The target was a DUF1508 domain-containing protein from Micromonosporaceae.

Target sequence: MRYQFHRTRGGQVIWRLVGLNNRILGVSPGSFAGVQAAAEAVQNVRDRASAGSVAVARDATRRWRWSIVDAEFGVLAVASHGYELRITCEAAVQRFMESATSAVIDETLGRRGRFWRPTAE

Starting nanobody, numbered sequentially along the chain: EVQLVESGGGLVQPGRSLTLSCAASGFTVSSNNMGWYRQAPGKQRELVAAIIRGTEFYADSVKGRFTISRDNAKNSIYLQMNSLRPEDTALYYCAAFPNGGSQKAYWGQGTQVTVSS

Here is the predicted structure of the unmutated complex.
């Protein structure tokens, strides 16, 4: 399990928690001006996410999404995608929380983000 | 300086409605994750509703009764509270979450909602 940093098209940074097979377990709730801010956010996730408040809701496409909320730092992490079933979404956030503290930080800024081509928006 | 100012609290009878407002200054509500929390005496502060990356989240206890909304022109968020119950009695806080959780959340001072016969 590792946290990876990726640069967005607008030059900001996001983080992802990924498994050994690059499966995304969770992502940053927004983007950051640079790697330092993203790294500080990851440290707060490592310290706080396992005890955070879990929120689960349907998104606009009627799929389930999760968020982890901390009373001091706000939204720590969110689902990378929508889940068809609530129980699958709840299992996914539990897996994220179980991994968040022990996952290592991959210091390599994602060079593969240079080839990232977002859809419009 | 960032400020969040809640208003619209008060004493209401069970089953009635109330709208809370949170006016923000020093940052833009359209650019931030925003939410409402509440704290009853002797209890921990709990999430009531939030807008996170465009998804509206609600606590199970308020789902179907409360609606969070945003007015970007007024740089404000609202909480429409319908079918109020005595257990909704609390100090309600507006919160702003700078994207990503690298910074502490900003909190207003709160507005009291009391639901009582």
């Amino acid at each position: 399990m590792r946290y990876q940093f990726h640069r967005t098209r607008g030059g900001q940074v996001i983080w992802r928690l990924v498994g050994l097979n690059n499966r995304i377990l969770g992502v940053s709730p927004g983007s950051f001006a640079g790697v330092q801010a993203a790294a500080e956010a990851v440290q707060n996730v490592r310290d706080r996410a396992s005890a955070g408040s879990v929120a689960v809701a349907r998104d606009a496409t009627r799929r389930w999404r999760w968020s982890i909320v901390d009373a001091e730092f706000g939204v720590l992490a969110v689902a990378s995608h929508g889940y068809e079933l609530r129980i699958t979404c709840e299992a996914a956030v539990q897996r994220f929380m179980e991994s968040a503290t022990s996952a290592v930080i991959d210091e390599t800024l994602g060079r593969r983000g240079r080839f990232w081509r977002p859809t419009a928006e | 300086e960032v400020q969040l100012v809640e208003s619209g609290g008060g004493l209401v009878q069970p089953g009635r409605s109330l709208t809370l407002s949170c006016a923000a200054s020093g940052f833009t509500v359209s650019s931030n994750n925003m939410g409402w929390y509440r704290q009853a005496p002797g209890k921990q502060r709990e999430l009531v509703a939030a807008i996170i990356r465009g998804t509206e989240f609600y606590a199970d206890s308020v789902k179907g009764r409360f609606t969070i909304s945003r007015d970007n022109a007024k740089n404000s968020i609202y909480l429409q509270m319908n079918s109020l119950r005595p257990e909704d009695t609390a100090l309600y806080y507006c919160a702003a979450f700078p994207n990503g959780g690298s910074q502490k959340a900003y909190w207003g001072q709160g507005t009291q909602v009391t639901v009582s016969s």

All structures and binding outcomes here were predicted by computation, and none was measured in an assay.

The first candidate, Lys104Ile, replaced a CDR3 lysine that lay against target Glu72 and Phe73 and formed a salt bridge with the glutamate. Set against the baseline, initially the starting design, the variant was predicted to bind about equally well. Isoleucine kept only the Phe73 contact, and binder Ser102 left target Phe32. The salt bridge appeared dispensable.

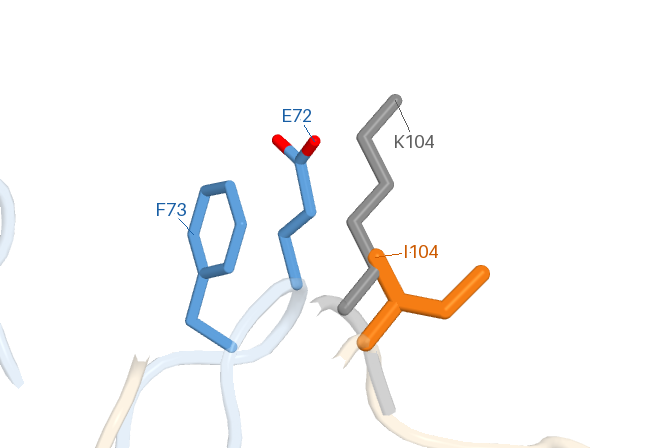
Lys104Ile beside target Glu72 and Phe73, with the old side chain gray, the new one orange and target residues blue. The close-ups each come from a single predicted structure, whose polar contacts are dashed; the text goes by what most predictions agree on, which may be fewer bonds.

Asn99Tyr changed a CDR3 residue that grazed target Phe32. Predicted affinity stayed about level with the baseline. Tyrosine rested on target Gly30 while binder Ser102 lost Phe32, perhaps an even trade.

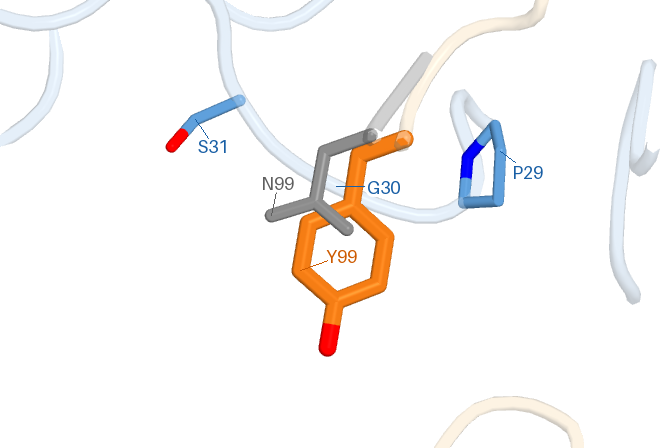
Asn99Tyr beside target Pro29, Gly30 and Ser31.

Ser102Gly removed a CDR3 side chain that sat against target Phe32 and Ala41. Following this edit, the binder was expected to bind more tightly, and it became the baseline. The Gly102 backbone took over binder Gly101's hydrogen bond to target Asn44 and also bonded to the backbone of target Val75, while binder Gln103 paired backbones with target Phe73. Glycine's small size and flexibility probably let the loop settle closer.

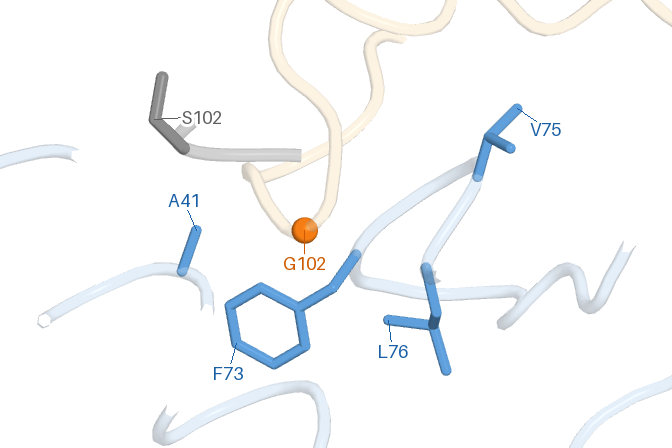
Ser102Gly, with the old binder laid onto the new pose, near target Ala41, Phe73, Val75 and Leu76.

Asn99Val replaced a residue that now shared a backbone hydrogen bond with target Gly30. The computed outcome against the baseline was a loss. Valine kept that bond, and binder Arg53 gained one to the backbone of target Pro29, so the contacts did not explain the decline.

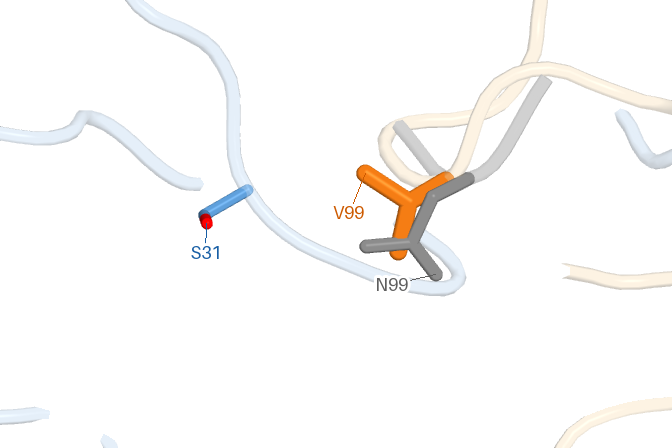
Asn99Val beside target Ser31.

Gly101Lys put a long, charged side chain where CDR3 had only brushed target Pro29, Phe32, Ala41 and Val75. The prediction was a far poorer binder than the baseline. Lysine found no lasting partner, and the backbone bonds from binder Gly102 and Gln103 to target Asn44, Val75 and Phe73 vanished. The loop probably could not house lysine in that arrangement.

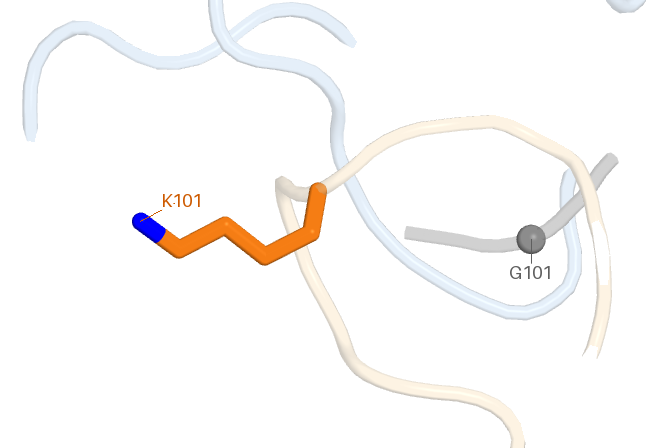
Gly101Lys, with the old binder laid onto the new pose and no target residue near enough to draw.

Gly102Tyr replaced the glycine whose backbone bonded to target Asn44 and Val75. Compared with the baseline, the variant was modelled to bind more weakly. The ring lay against target Phe32, Ala37, Glu40 and Ala41, and contacts formed elsewhere too, but binder Phe57 lost target Trp66 and Ser67, and binder Phe97 lost Val75. Bulk against the target's helix may have eased those aromatic residues away from their partners.

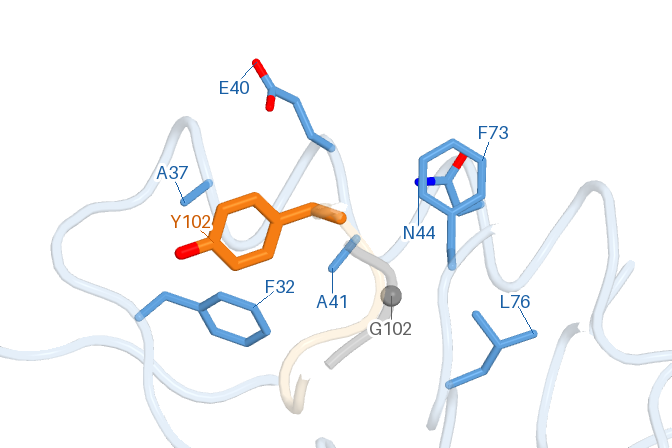
Gly102Tyr among target Phe32, Ala37, Glu40, Ala41 and Asn44.

Gly100Tyr+Gln103Phe changed two CDR3 residues whose backbones bonded to those of target Gly30 and Phe73, respectively. Predicted affinity sank far below the baseline. Both rings met target Phe32, and Phe103 also reached target Ala37, but both backbone bonds were gone. The packing seemed a poor substitute, though neither edit could be blamed alone.

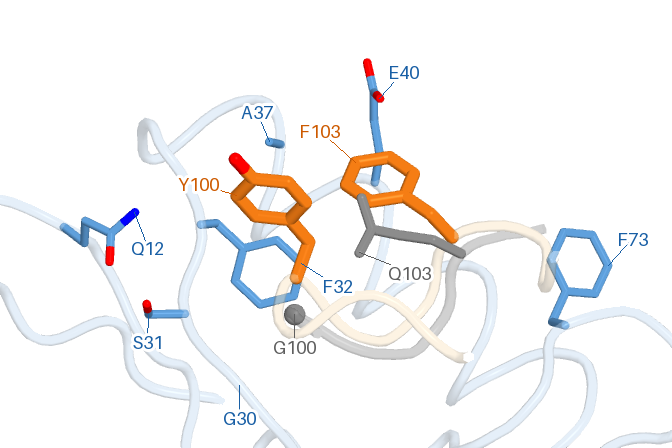
Gly100Tyr+Gln103Phe near target Gly30, Phe32, Ala37 and Phe73.

Gly101Tyr added a ring to the glycine that skimmed target Pro29, Phe32, Ala41 and Val75. After this edit, the binder was expected to hold the target far less tightly than the baseline. It could not be placed reliably, leaving its contacts unknown. As with lysine, a large side chain may not have fitted.

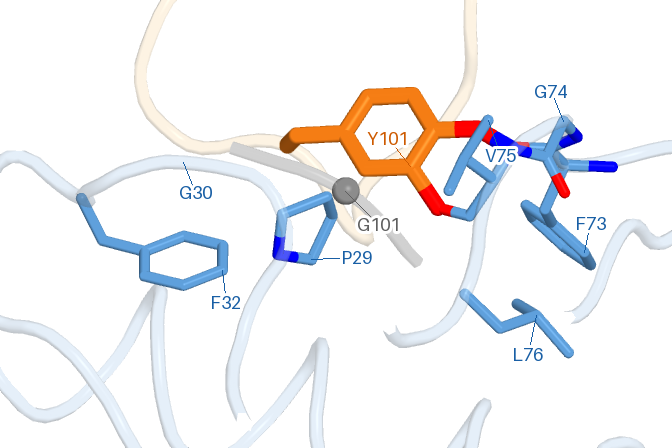
Gly101Tyr near target Pro29, Phe32, Phe73 and Val75.

Thr55Ser took a methyl group from a CDR2 residue in light contact with target Ala57, Arg58, Asp59 and Arg65. Relative to the baseline, the predicted outcome was a large loss. Serine still grazed Asp59 and Arg65, binder Phe97 lost target Val75, and binder Arg53 gained a bond to the backbone of target Pro29. These modest changes did not account for so large a drop.

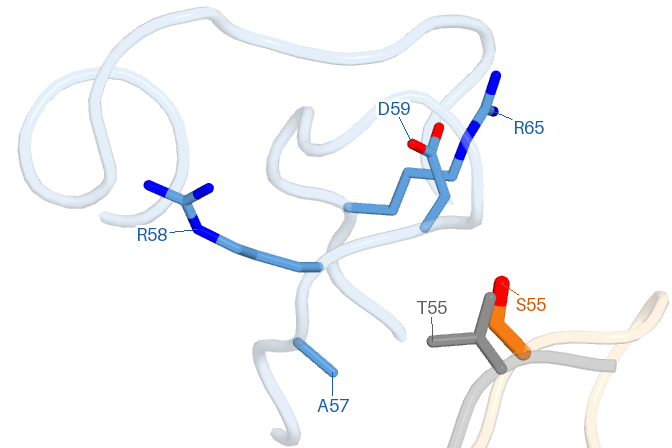
Thr55Ser beside target Ala57, Arg58, Asp59 and Arg65.

Gly100Arg replaced the glycine that paired backbones with target Gly30. This was computed to be a far poorer binder than the baseline. Arginine merely brushed target Phe32, and the backbone bonds of binder Gly102 and Gln103 disappeared along with the Gly30 bond. The loop may have relied on backbone angles that glycine adopts most easily.

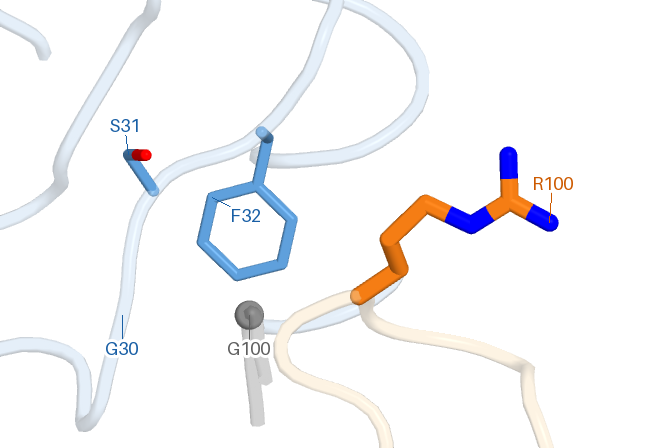
Gly100Arg beside target Gly30, Ser31 and Phe32.

Pro98Ile changed a CDR3 residue with no persistent target contact. Against the baseline, the variant was predicted to bind tighter, and it was carried forward. Isoleucine had no stable partner either, but binder Asn33 and Arg53 gained hydrogen bonds to the backbones of target Pro29 and Ser28, respectively, and binder Ile52 reached target Ser67. The backbone bonds of binder Gly102 and Gln103 were lost, so they were not essential in every setting. Releasing proline's constraint probably let the loops seat differently.

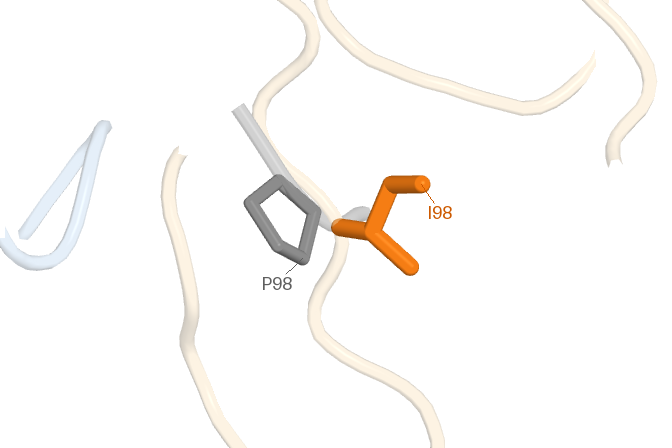
Pro98Ile, with no target residue near enough to draw.

Ala105His enlarged a CDR3 residue that nestled against target Glu72 and shared a backbone hydrogen bond with it. Modelled affinity fell far below the new baseline. Histidine bonded to the backbones of target Glu72 and Gly74 and lay along Glu72 to Gly74, but binder Asn33, Ile52 and Phe97 lost target Val75, Ser67 and Val69, respectively. The local gains apparently came at the expense of the wider fit.

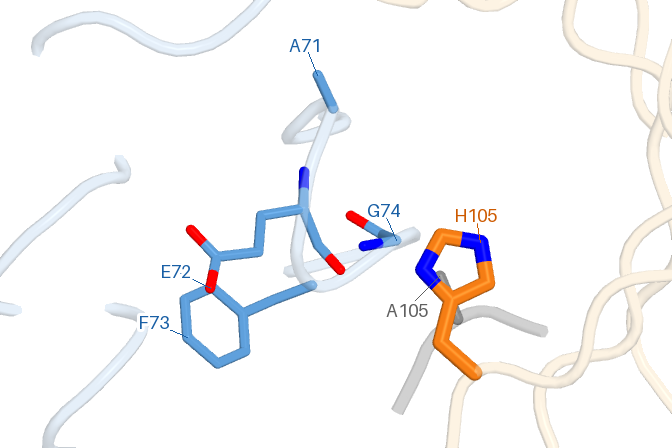
Ala105His beside target Ala71, Glu72, Phe73 and Gly74.

Thr55Tyr replaced a threonine that now rested on target Asp59. With this edit, the binder was expected to bind less tightly than the baseline. Tyrosine kept Asp59 and added packing and a hydrogen bond with target Arg65, while binder Asp60 gained a salt bridge to target Arg86. These gains left the decline unexplained.

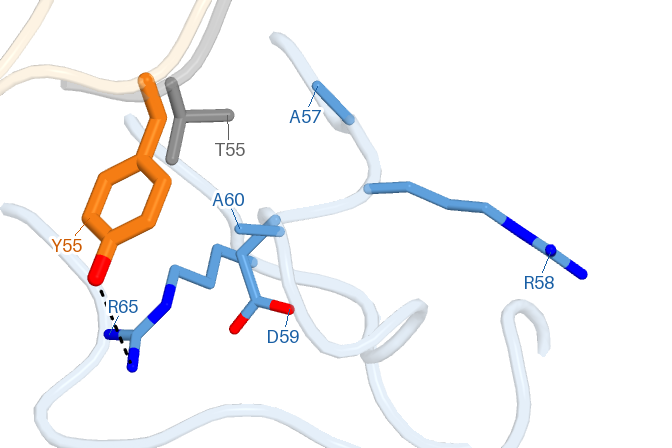
Thr55Tyr near target Ala57, Asp59 and Arg65.

Ile52Gln put a polar side chain where CDR2 pressed against target Ser67 and Val75. The computed result, compared with the baseline, was a large loss. No dependable binding geometry emerged. An amide probably suited the spot beside hydrophobic Val75 poorly.

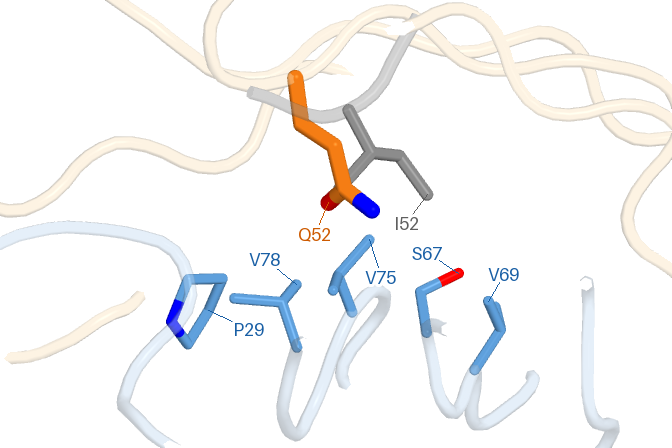
Ile52Gln near target Ser67, Val69, Val75 and Val78.

Gly100Arg+Lys104Tyr changed a glycine now bonded to the backbone of target Ala33 and a lysine now only grazing target Glu72 and Phe73. The pair gave a far poorer predicted binder than the baseline. Tyrosine met Phe73, but arginine had no lasting contact. Despite new polar contacts elsewhere, binder Asn33 lost target Pro29, and binder Gln103 lost target Ala41 and Asn44. Arginine was the likelier cause, given its effect alone on an earlier baseline.

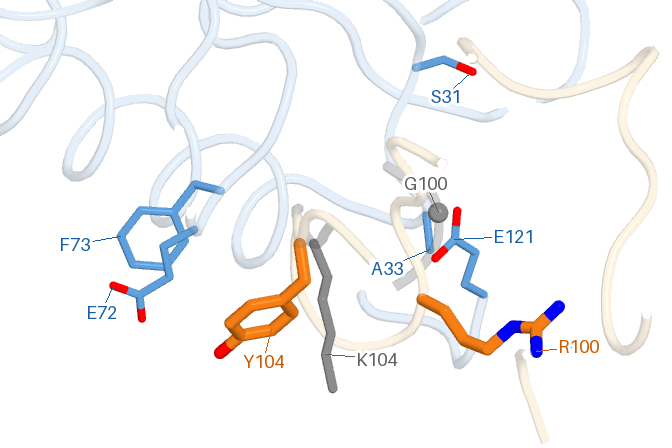
Gly100Arg+Lys104Tyr near target Ser31, Ala33, Glu72 and Phe73.

Gly101Pro stiffened a position that now lightly touched target Ala33 and Ala37. Variant and baseline were predicted to bind about the same. Proline still brushed Ala37, suggesting that this version of the loop could accept a compact residue other than glycine.

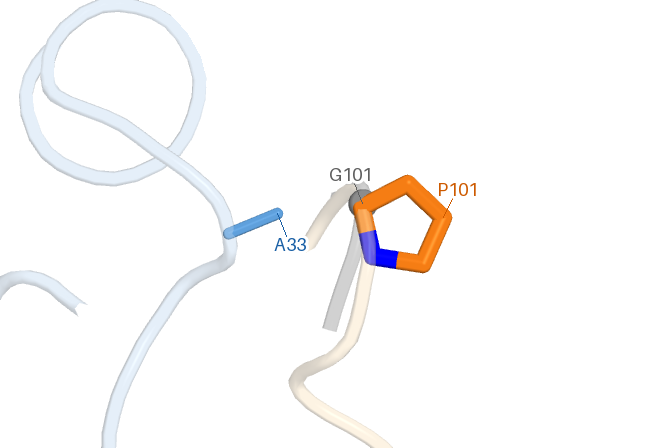
Gly101Pro beside target Ala33.

Gly100Asp placed a negative charge on the residue that paired backbones with target Ala33. Computed affinity dropped below the baseline. Aspartate held no steady contact, and binder Asn33 and Ile52 lost target Pro29 and Ser67, although binder Asp60 gained its salt bridge to target Arg86. With both charges disfavored here, losing glycine seemed the shared problem.

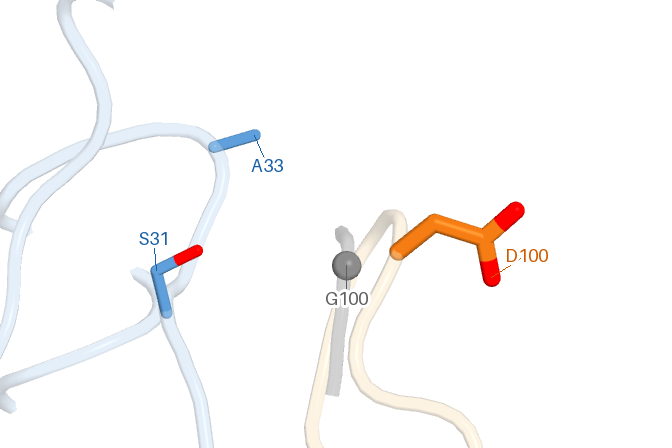
Gly100Asp beside target Ser31 and Ala33.

Arg53Ser+Gly102Ala changed a CDR2 arginine that bonded to the backbone of target Ser28 and lay against target Pro29, and a glycine that now skimmed target Ala37. Following these edits, the binder was expected to bind more tightly, and both entered the baseline. Serine only grazed target Pro29, Gly30 and Val78, and alanine had no stable partner. Binder Asn99 gained a bond to the Pro29 backbone, while binder Gly100 and Gln103 lost target Ala33 and Ala41. The loops may have resettled around Pro29, but neither edit could be credited separately.

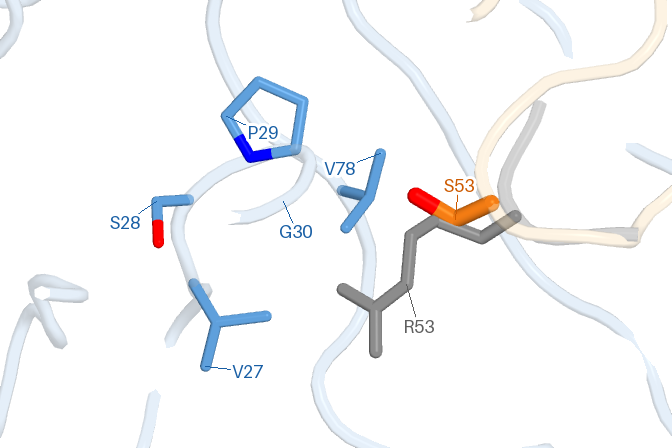
Arg53Ser near target Ser28, Pro29, Gly30 and Val78.

Ala105Gly trimmed the alanine that held target Glu72 through packing and a backbone hydrogen bond. The predicted outcome against the baseline was a large loss. Glycine hardly reached Glu72, and the binder shifted. Its Tyr37 met target Val69 and its Gly100 bonded to target Gly30 and Ser31, but its Asn33 lost target Pro29 and Val75, and its Ile52 lost target Ser67. Alanine probably steadied this edge without histidine's bulk.

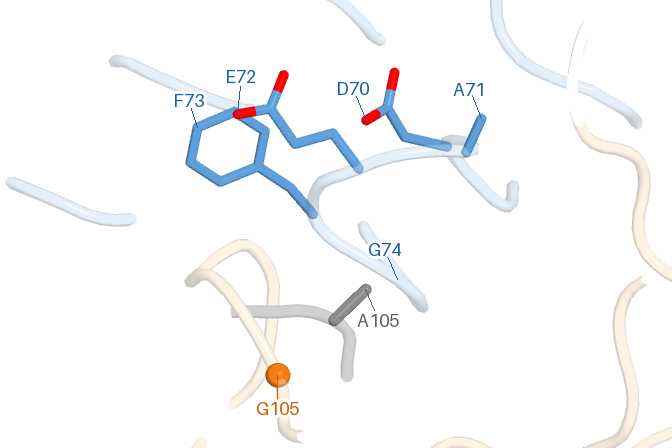
Ala105Gly beside the target loop from Asp70 to Gly74.

The best design overall combined Arg53Ser+Pro98Ile+Ser102Ala, with position 102 passing through glycine on the way. It was predicted to bind far better than the start, and its interface was modelled with confidence.

Final sequence: EVQLVESGGGLVQPGRSLTLSCAASGFTVSSNNMGWYRQAPGKQRELVAAIISGTEFYADSVKGRFTISRDNAKNSIYLQMNSLRPEDTALYYCAAFINGGAQKAYWGQGTQVTVSS

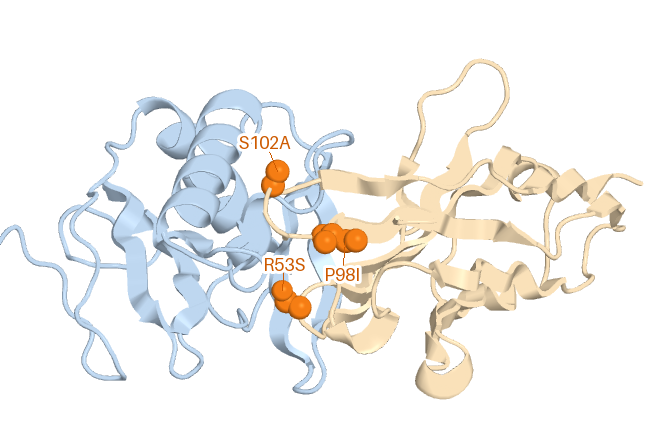
The whole final complex, with the target pale blue, the binder pale orange and side chains that differ from the start as orange spheres.

Overall, the predictions favored a binder with hydrophobic side chains on the target's strands and the adjoining loop. Binder Ile52 met target Ser67 and Val75, binder Phe57 covered target Ala55 to Ala57 and Arg65 to Ser67, and binder Phe97 met target Val69, Gly74 and Val75, though only Ile52 was varied. Around them, hydrogen bonds went mostly to the target's backbone: from binder Asn33 and Asn99 to Pro29, and from binder Gln103, Lys104, Ala105 and Trp107 to the loop spanning Ala71 to Val75.

In the binder, the predictions preferred threonine at 55, isoleucine over proline at 98, glycine at 100, alanine at 105 and compact residues at 101 and 102, with serine at 53 favored in company with alanine at 102. The charge at 104 seemed optional. They disfavored glutamine at 52, valine at 99 and large side chains at 100 to 102 or 105, even where these added local contacts.